An antibody Fv against the GTPase HflX

The starting design is an antibody Fv whose heavy and light chain loops meet around the end of a helix in HflX from Stieleria varia. All structures and effects on binding described here come from computation, not experiment.

Target sequence: MKVSESDVAGTRCIIAGLVSAKDKDAPQHIDEVEAMLTRLGATVVGRVVQRRGVSSAKKPGGVTKMNAPLRAATIIGAGKVDELAAMASDRQADTVIFVNPLKTSQESRLKEITGCRVLSLG

Starting design: VH: QVQLVQSGAEVVKPGASVKVSCKASGYNIKNFNLHWVRQAPGQGLEWIGSIFPKEGTINYAQKFQGRATLTVDTSISTAYMELSRLRSDDTAVYYCTRGGAYPRQNFQVWGKGTTVTVSS VL: DIVMTQTPLSLSVTPGQPASISCKSSQSLVSEYGINFLSWYLQKPGQSPQSLIYKASNRASGVPDRFSGSGSGTDFTLKISRVEAEDVGVYYCGQTLKPPHTFGSGTKVEIK

Predicted complex (target, then binder):
């Protein structure tokens, strides 16, 4: 567990990240994250969770990593990041709780786009 | 709804100090950057500084370094800007304004302003 | 410090006509991640400033779509497609890329 009461008590959080489209337990896991944040004193105001499918866009003829446009930068795609930023503004969120590990550059870009603090559970 | 309610007008003498308050409602004052911006009569906008209480970060424009002091009392959701050694050219309307939790976010919500008049 | 230069300093506009305001910065306002931290504010007579546009082109909540922002780097434009009486006031551009945060000198928009 990477998040303490002092990190999130009194905050308005959005839970965000990337989960496998094939993971039937993903909704329950997100519910458990929300329950944990609530116990620590956060108000969870929304979720922006992208369900990842397997991309096959560069077949046939070559092996190319074919992913969401901003995966290297934000893990989730550009459209989902825009949705996250809009929700943060609309619901007065101050914090994004990201369920995947984030590199420093990914965290920084998410902070810039959303205007929020960004904390990773990964 | 987010509101910033500022203290009333002040008339002070040169050399004195003034302390302007800004009470936040509709959000947790600890979790957002709060900025102070002033506007001299008939003039444009001038940034004084910012405070982010959750991380204890305070920034001042160089012009105000050593004269301005920004604080927040989170228990009453109130920010303060104190300006010392006042001069006649400090006469202005002083605004508090809320940015984002990220320091580069624009000034999203503005108080109504507090008129400070420095008069000998 | 980043100097913000607005032109024109004043506009007198016939109701229903377009208006355009230029803002130029002495340094690029683009972040490492390609975001322009340039905003536009309107100060109506007797009021505090209010946010109109952020990140160069995004309208703040409740701002009519006759307001649009464009530009990148050092050159930015605010356009009002059809000026209405309620649009009267002083328009400021401002940058929040780095402290000290700075503003243009303002453009006064009046109805003639």
């Amino acid at each position: 567990m990477k998040v303490s009461e002092s990190d999130v008590a009194g905050t308005r959080c959005i839970i965000a990240g990337l989960v496998s489209a094939k993971d039937k337990d993903a909704p329950q896991h997100i519910d458990e994250v929300e329950a944990m944040l609530t116990r620590l004193g956060a108000t969870v105001v929304g979720r922006v969770v992208q369900r990842r499918g397997v991309s096959s866009a560069k077949k046939p003829g070559g092996v190319t990593k074919m992913n969401a446009p901003l995966r290297a930068a934000t893990i989730i795609g550009a459209g989902k990041v825009d949705e996250l930023a809009a929700m943060a503004s609309d619901r007065q969120a101050d914090t994004v709780i990201f369920v995947n590990p984030l590199k420093t550059s990914q965290e920084s870009r998410l902070k810039e786009i959303t205007g929020c603090r960004v904390l990773s559970l990964g | 709804q987010v509101q910033l309610v500022q203290s009333g007008a002040e008339v002070v003498k040169p050399g004195a100090s003034v302390k302007v308050s800004c009470k936040a409602s509709g959000y947790n004052i600890k979790n957002f950057n709060l900025h102070w911006v002033r506007q001299a009569p008939g003039q444009g906008l001038e940034w004084i500084g910012s405070i982010f209480p959750k991380e204890g970060t305070i920034n001042y424009a160089q012009k105000f370094q050593g004269r301005a002091t920004l604080t927040v009392d989170t228990s009453i959701s109130t920010a303060y800007m104190e300006l010392s050694r006042l001069r006649s050219d400090d006469t202005a309307v002083y605004y508090c304004t809320r940015g984002g939790a990220y320091p580069r976010q624009n000034f999203q919500v503005w108080g109504k302003g507090t008129t400070v008049t420095v008069s000998s | 410090d980043i100097v913000m230069t607005q032109t024109p300093l004043s506009l007198s506009v016939t109701p229903g006509q377009p208006a355009s305001i230029s803002c130029k910065s002495s340094q690029s306002l683009v972040s490492e991640y390609g975001i322009n931290f340039l905003s536009w504010y309107l100060q109506k007579p007797g009021q505090s400033p209010q946010s109109l546009i952020y990140k160069a082109s995004n309208r703040a909540s409740g701002v009519p779509d006759r307001f649009s922002g464009s530009g990148s780097g050092t050159d930015f434009t605010l356009k009002i497609s059809r000026v209405e009486a309620e649009d009267v006031g002083v328009y400021y551009c401002g940058q929040t890329l780095k402290p000290p945060h700075t503003f243009g000198s303002g453009t006064k928009v009046e109805i003639k």

Antibody residues carry H: for the heavy chain or L: for the light, and are numbered sequentially along each chain rather than by an antibody scheme. Residues without a prefix belong to the target.

CDR-H3 runs along Gly115 and Cys116, just beyond the helix, and joins CDR-L1 in surrounding the helical Glu112. L:Lys55 of CDR-L2 hydrogen bonds to the backbone of Glu112 and Ile113. CDR-H1 meets Gly10 and Asp94 in the target's loops, while CDR-H2 reaches Ser6, Asp7 and the strand residue Arg117. This design is the current lead until a mutant improves on it.

1. What happens when H:Lys54 in CDR-H2 changes to Gln? The mutant is expected to be a weaker binder. Lysine hydrogen bonds to the backbone of Ser6 and Asp7 and lies against Arg117, whereas glutamine only grazes Arg117. Removing a positive charge beside an arginine looks attractive, but the lost backbone bonds probably matter more.

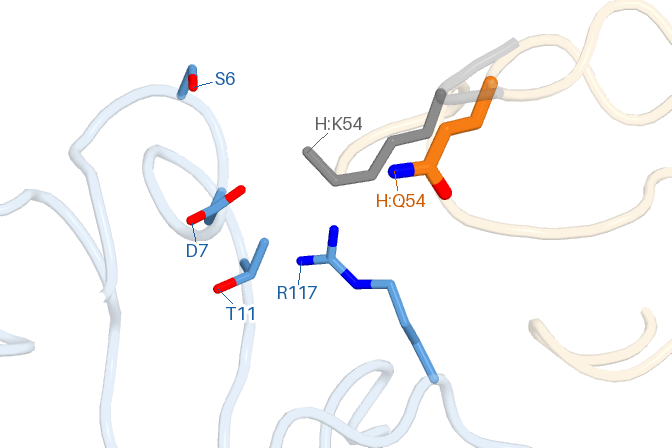
H:Lys54 to Gln near Ser6, Asp7, Thr11 and Arg117, with the old side chain gray, the new one orange and target residues blue. These views use one predicted model apiece and draw its polar contacts as dashes; the text goes by what most predictions agree on, which may be fewer bonds.

2. How does H:Ala101 to Asp, in CDR-H3, fare? It is predicted to be very harmful, leaving no reliable binding mode. Alanine nestles against Asp94 and Cys116 and makes a backbone-to-backbone hydrogen bond with Gly115. Aspartate would put a larger, negative group beside Asp94, so crowding and repulsion are both plausible causes.

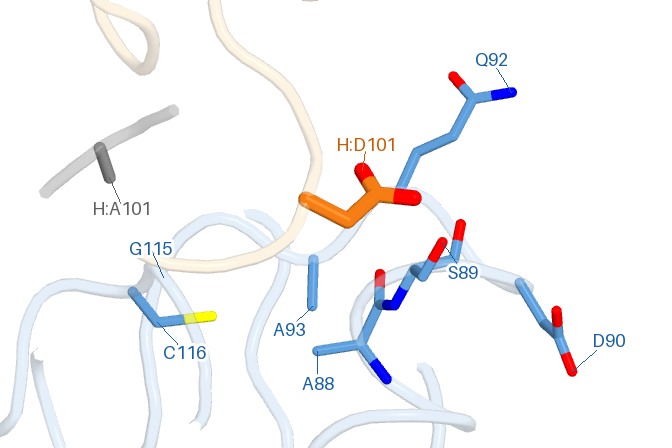
H:Ala101 to Asp, laid onto the earlier pose, near Ser89, Ala93, Gly115 and Cys116.

3. What about L:Phe37 to Arg in CDR-L1? This is a large predicted loss. The phenylalanine ring rests against Glu112, and with arginine the antibody has no dependable placement. A salt bridge might seem available, but Glu112 already has one with H:Arg104, and this position may need a shaped, nonpolar surface instead.

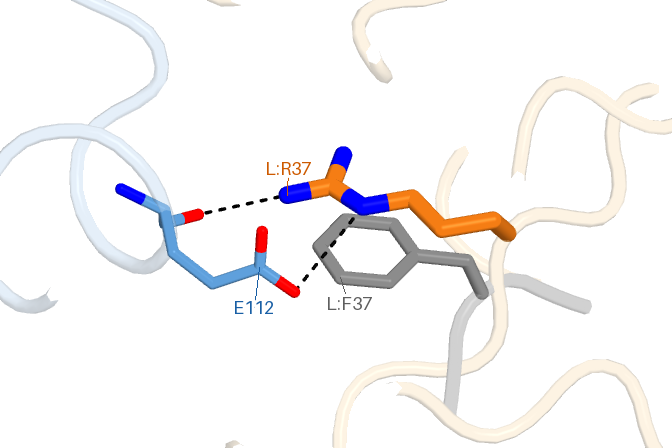
L:Phe37 to Arg beside Glu112.

4. What follows from pairing H:Ala101 to Gly with H:Tyr102 to Glu? The pair is expected to reduce affinity sharply, and the pose becomes uncertain. Tyrosine covers Lys111, Glu112 and Gly115, hydrogen bonding to Glu112 and to the Gly115 backbone. Glutamate would bring like charge toward Glu112, while glycine removes alanine's methyl and may loosen the loop. Either could be responsible.

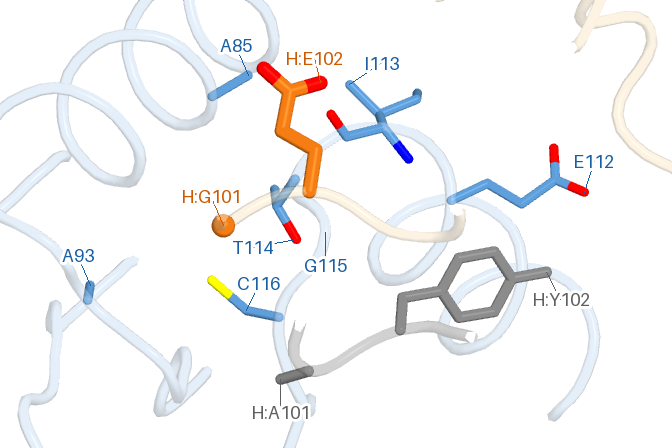
H:Ala101 to Gly and H:Tyr102 to Glu, laid onto the earlier pose, near Glu112, Gly115 and Cys116.

5. How does the Fv respond to H:Tyr102 to Arg together with L:Tyr33 to Arg? It is expected to be a much weaker binder, with no trustworthy pose. Both rings lie along the helix, with L:Tyr33 spanning Ser108, Arg109 and Glu112. Arginines might complement Glu112, but they would also approach Arg109 and Lys111. The effects of the two mutations cannot be separated.

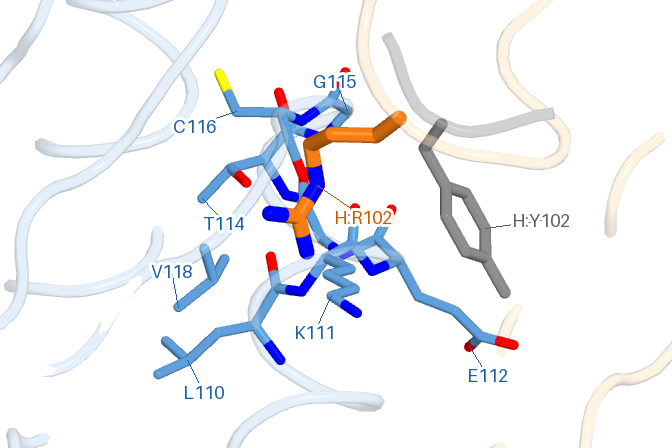
H:Tyr102 to Arg, laid onto the earlier pose, near Lys111, Glu112 and Gly115.

6. What comes of L:Ile35 to Val with L:Phe37 to Met, both in CDR-L1? The result is a large predicted loss. Isoleucine touches Glu112 and Ile113, next to the phenylalanine on Glu112, and the mutant cannot be placed with confidence. Both replacements are hydrophobic, so that property alone seems insufficient. Trading a rigid ring for a flexible chain is one possible cause.

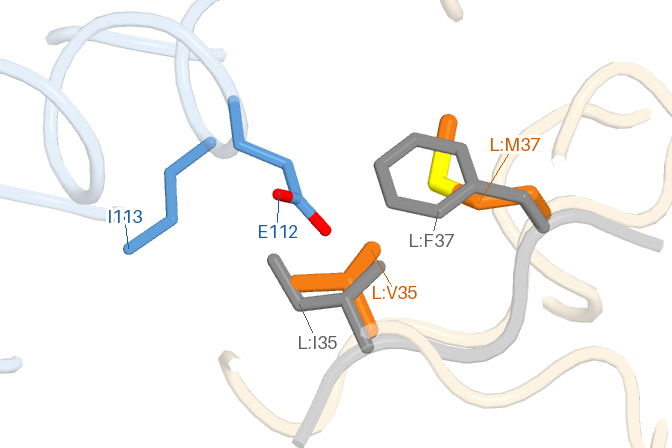
L:Ile35 to Val and L:Phe37 to Met beside Glu112 and Ile113.

7. And H:Gly100 to Tyr in CDR-H3, combined with L:Ser31 to Arg in CDR-L1? This mutant is predicted to be very harmful, and no convincing complex emerges. Glycine just brushes Gly115, and serine hydrogen bonds to Glu112. Both replacements are far bulkier, and either might hold the loops away from the target.

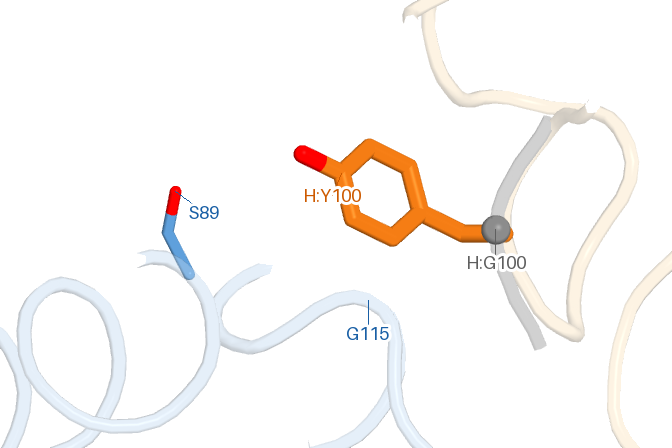
H:Gly100 to Tyr, laid onto the earlier pose, near Ser89 and Gly115.

8. What does L:Ile35 to Thr do? It is expected to enhance affinity, and the mutant becomes the current lead. Isoleucine's nonpolar contact with Glu112 and Ile113 gives way to a hydrogen bond with Glu112. Threonine keeps the branched shape but adds a hydroxyl, which probably suits a carboxylate better. The predicted gain comes even though H:Tyr102 loses its hydrogen bond to Glu112 and L:Tyr33 no longer leans on Arg109.

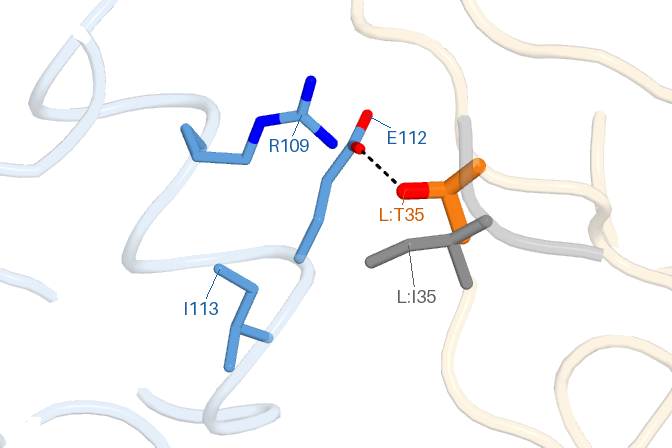
L:Ile35 to Thr near Arg109, Glu112 and Ile113.

9. With L:Thr35 in place, how does H:Arg104 to His in CDR-H3 turn out? It is expected to reduce affinity greatly, leaving the pose unresolved. Arginine forms the salt bridge with Glu112. Histidine is shorter and mostly uncharged at neutral pH, so it probably supplies neither the reach nor the charge.

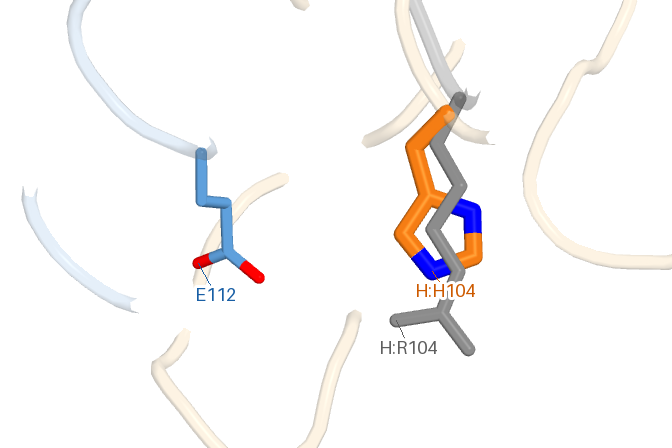
H:Arg104 to His beside Glu112.

10. What happens with H:Glu55 to Lys in CDR-H2 plus L:Gly34 to Asn in CDR-L1? The mutant is expected to be a far weaker binder, with no settled placement. The glutamate only skims Arg117 and the glycine has no consistent target contact, so contacts explain little. Lysine might be repelled by Arg117, or the light chain loop might need glycine's backbone freedom.

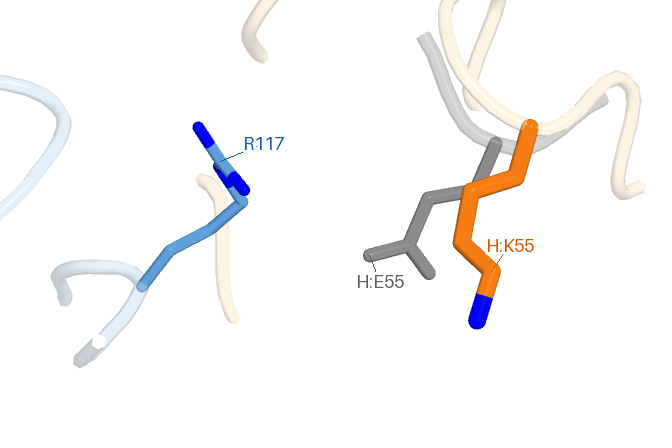
H:Glu55 to Lys, laid onto the earlier pose, near Arg117.

11. How about L:Tyr33 to Leu on its own? This is a predicted loss. Leucine keeps the contacts with Ser108 and Glu112 and the backbone hydrogen bond to Arg109, but rests against Arg109 instead of reaching Ser105. Elsewhere, H:Tyr102 regains its hydrogen bond to Glu112 while H:Asn31 loses its bond to Asp94. With such mixed changes the cause is unclear, though a broad ring may cover the helix better.

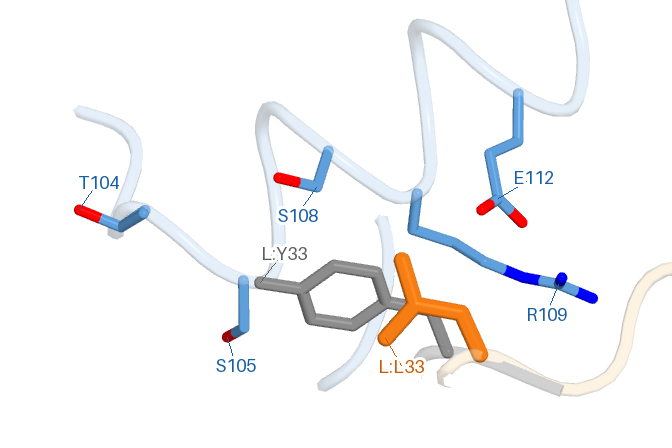
L:Tyr33 to Leu near Ser105, Ser108, Arg109 and Glu112.

12. What is the effect of H:Tyr102 to Asn? It is predicted to be very harmful, and the model no longer positions the antibody reliably. In the current lead, tyrosine lies across Lys111, Glu112 and Gly115 and bonds to Gly115 through its backbone. Asparagine can form hydrogen bonds but offers little flat surface, which suggests that the ring's packing matters.

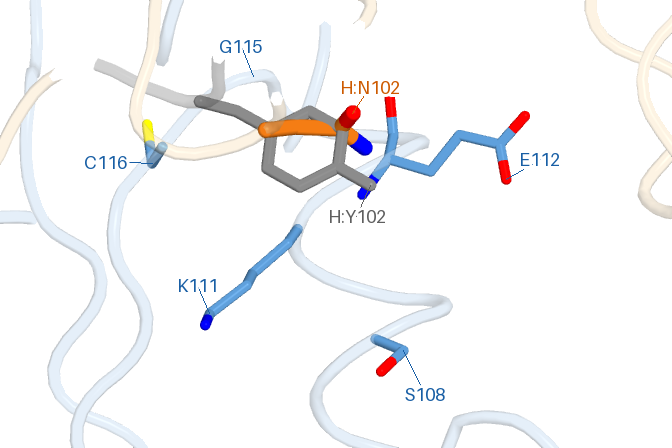
H:Tyr102 to Asn near Lys111, Glu112 and Gly115.

13. Where does H:Gln105 to Val in CDR-H3, with L:Phe37 to Ile, take the design? To a large predicted loss, again without a credible pose. Glutamine makes only glancing contact with Gly115, while phenylalanine flanks Glu112. Branched isoleucine may be a poor substitute for the flat ring, though valine could also disturb CDR-H3.

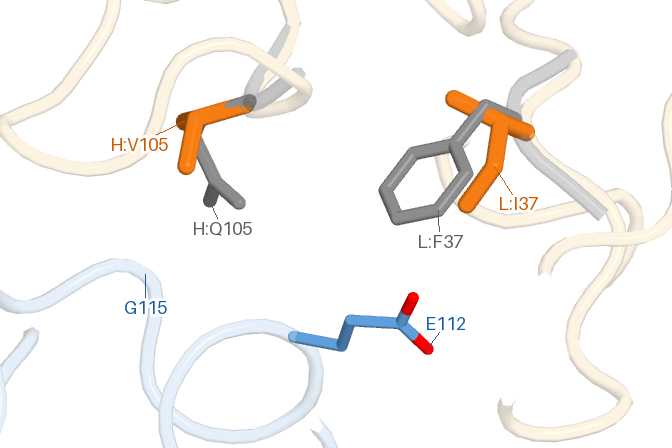
H:Gln105 to Val and L:Phe37 to Ile, laid onto the earlier pose, near Glu112 and Gly115.

14. What do H:Lys54 to Arg and H:Gly100 to Ala do together? The mutant is expected to be a stronger binder, and both mutations pass into the current lead. Arginine stays against Arg117 despite the like charge, and bonds to the backbone of Ser6 and Ala9 rather than Ser6 and Asp7. Alanine turns a faint touch on Gly115 into real packing.

Meanwhile H:Tyr102 recovers its hydrogen bond to Glu112, L:Tyr33 shifts from Ser105 to Arg109, and H:Ala101 loses contact with Asp94. Arginine's broad set of hydrogen bond donors and alanine's small methyl could each help, but neither is tested alone.

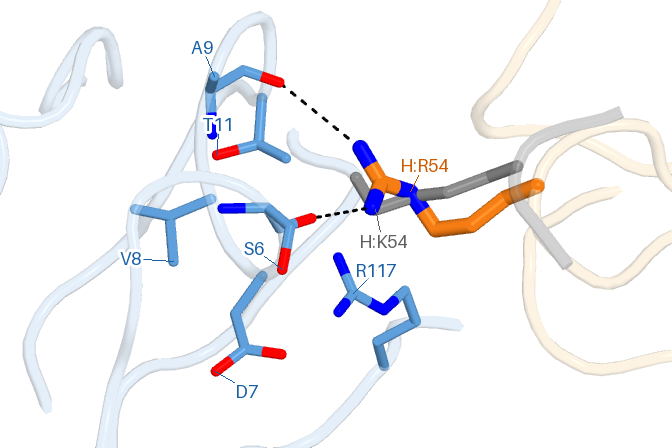
H:Lys54 to Arg near Ser6, Asp7, Ala9 and Arg117.

15. What changes with H:Phe52 to Tyr in CDR-H2? It is predicted to be helpful, and this mutant takes over as the current lead. Phenylalanine has no persistent contact with the target, and tyrosine only just reaches Arg117. The added hydroxyl may suit this polar edge, but so light a contact does not fully explain the result.

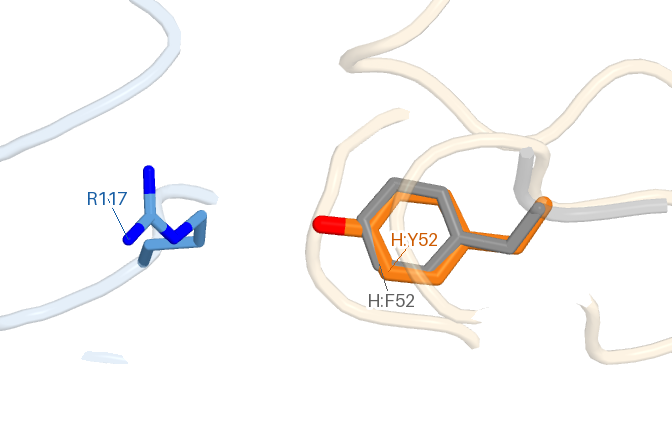
H:Phe52 to Tyr beside Arg117.

16. How does H:Asn28 to Phe in CDR-H1 fare alongside H:Tyr102 to His? The pair is predicted to be harmless but no real gain, so the current lead stays. Phenylalanine exchanges a hydrogen bond to the Gly10 backbone for packing against Gly10 and Thr11. Histidine loses the hydrogen bond to Glu112 but keeps tyrosine's other contacts, including the backbone bond to Gly115. This fits a preference for a ring at H:102, although opposing effects of the two mutations could cancel.

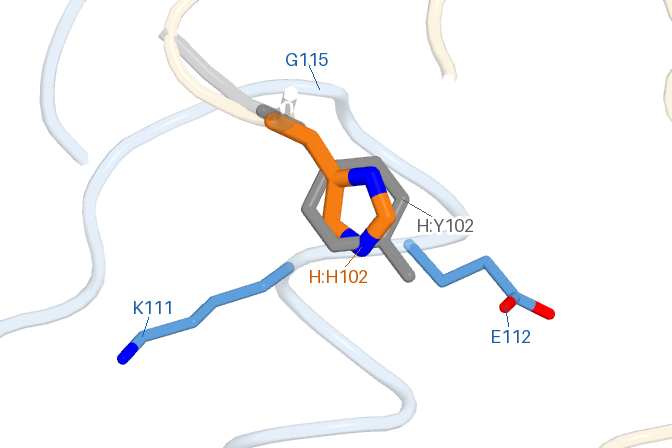
H:Tyr102 to His near Lys111, Glu112 and Gly115.

17. What results from H:Arg54 to Leu with L:Phe37 to Lys? The combination is expected to reduce affinity steeply, and its pose is in doubt. Leucine's side chain cannot reproduce arginine's hydrogen bond to the Ser6 backbone, and lysine removes the ring beside Glu112. Both echo earlier predicted losses at these positions, so neither can take the blame alone.

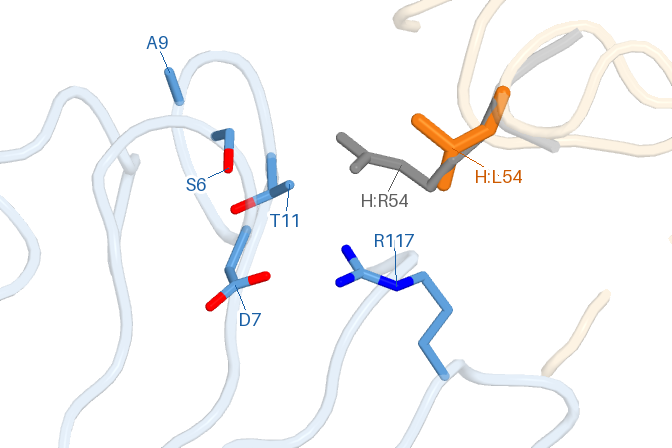
H:Arg54 to Leu, laid onto the earlier pose, near Ser6, Ala9 and Arg117.

The best design overall is mutant 15, which carries L:Ile35 to Thr, H:Lys54 to Arg, H:Gly100 to Ala and H:Phe52 to Tyr. It is expected to be a much stronger binder than the start, and its interface is modelled with confidence.

Final design: VH: QVQLVQSGAEVVKPGASVKVSCKASGYNIKNFNLHWVRQAPGQGLEWIGSIYPREGTINYAQKFQGRATLTVDTSISTAYMELSRLRSDDTAVYYCTRGAAYPRQNFQVWGKGTTVTVSS VL: DIVMTQTPLSLSVTPGQPASISCKSSQSLVSEYGTNFLSWYLQKPGQSPQSLIYKASNRASGVPDRFSGSGSGTDFTLKISRVEAEDVGVYYCGQTLKPPHTFGSGTKVEIK

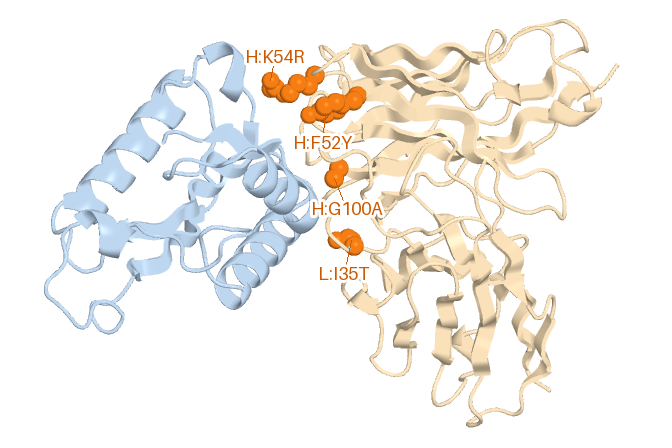
The whole final complex, with the target pale blue, the binder pale orange and side chains that differ from the start as orange spheres.

So what does this target want from a binder? The predictions favor enclosing Glu112 with a salt bridge from H:Arg104, hydroxyls from L:Ser31 and L:Thr35, and rings at L:33, L:37 and H:102. Tyrosine serves at H:102, and histidine may be tolerated. Along Gly115 and Cys116 they favor small side chains, as in H:Ala100 and H:Ala101, with the CDR-H3 backbone bonded to Gly115.

At H:54 they favor a long, positive donor that reaches the backbone around Ser6, even beside Arg117, with tyrosine nearby at H:52. The design also uses H:Asn31 against Gly10 and Asp94, H:Arg98 against Gln92 and L:Lys55 at the helix end, though no mutant tests these.

The predictions argue against an acid at H:101, against giving up the rings around Glu112, and against installing further positive charges there. Every mutant lacking L:Phe37 is a large predicted loss, although only the arginine replacement is tested alone. What they favor is a modest refinement that keeps the loops' existing fit.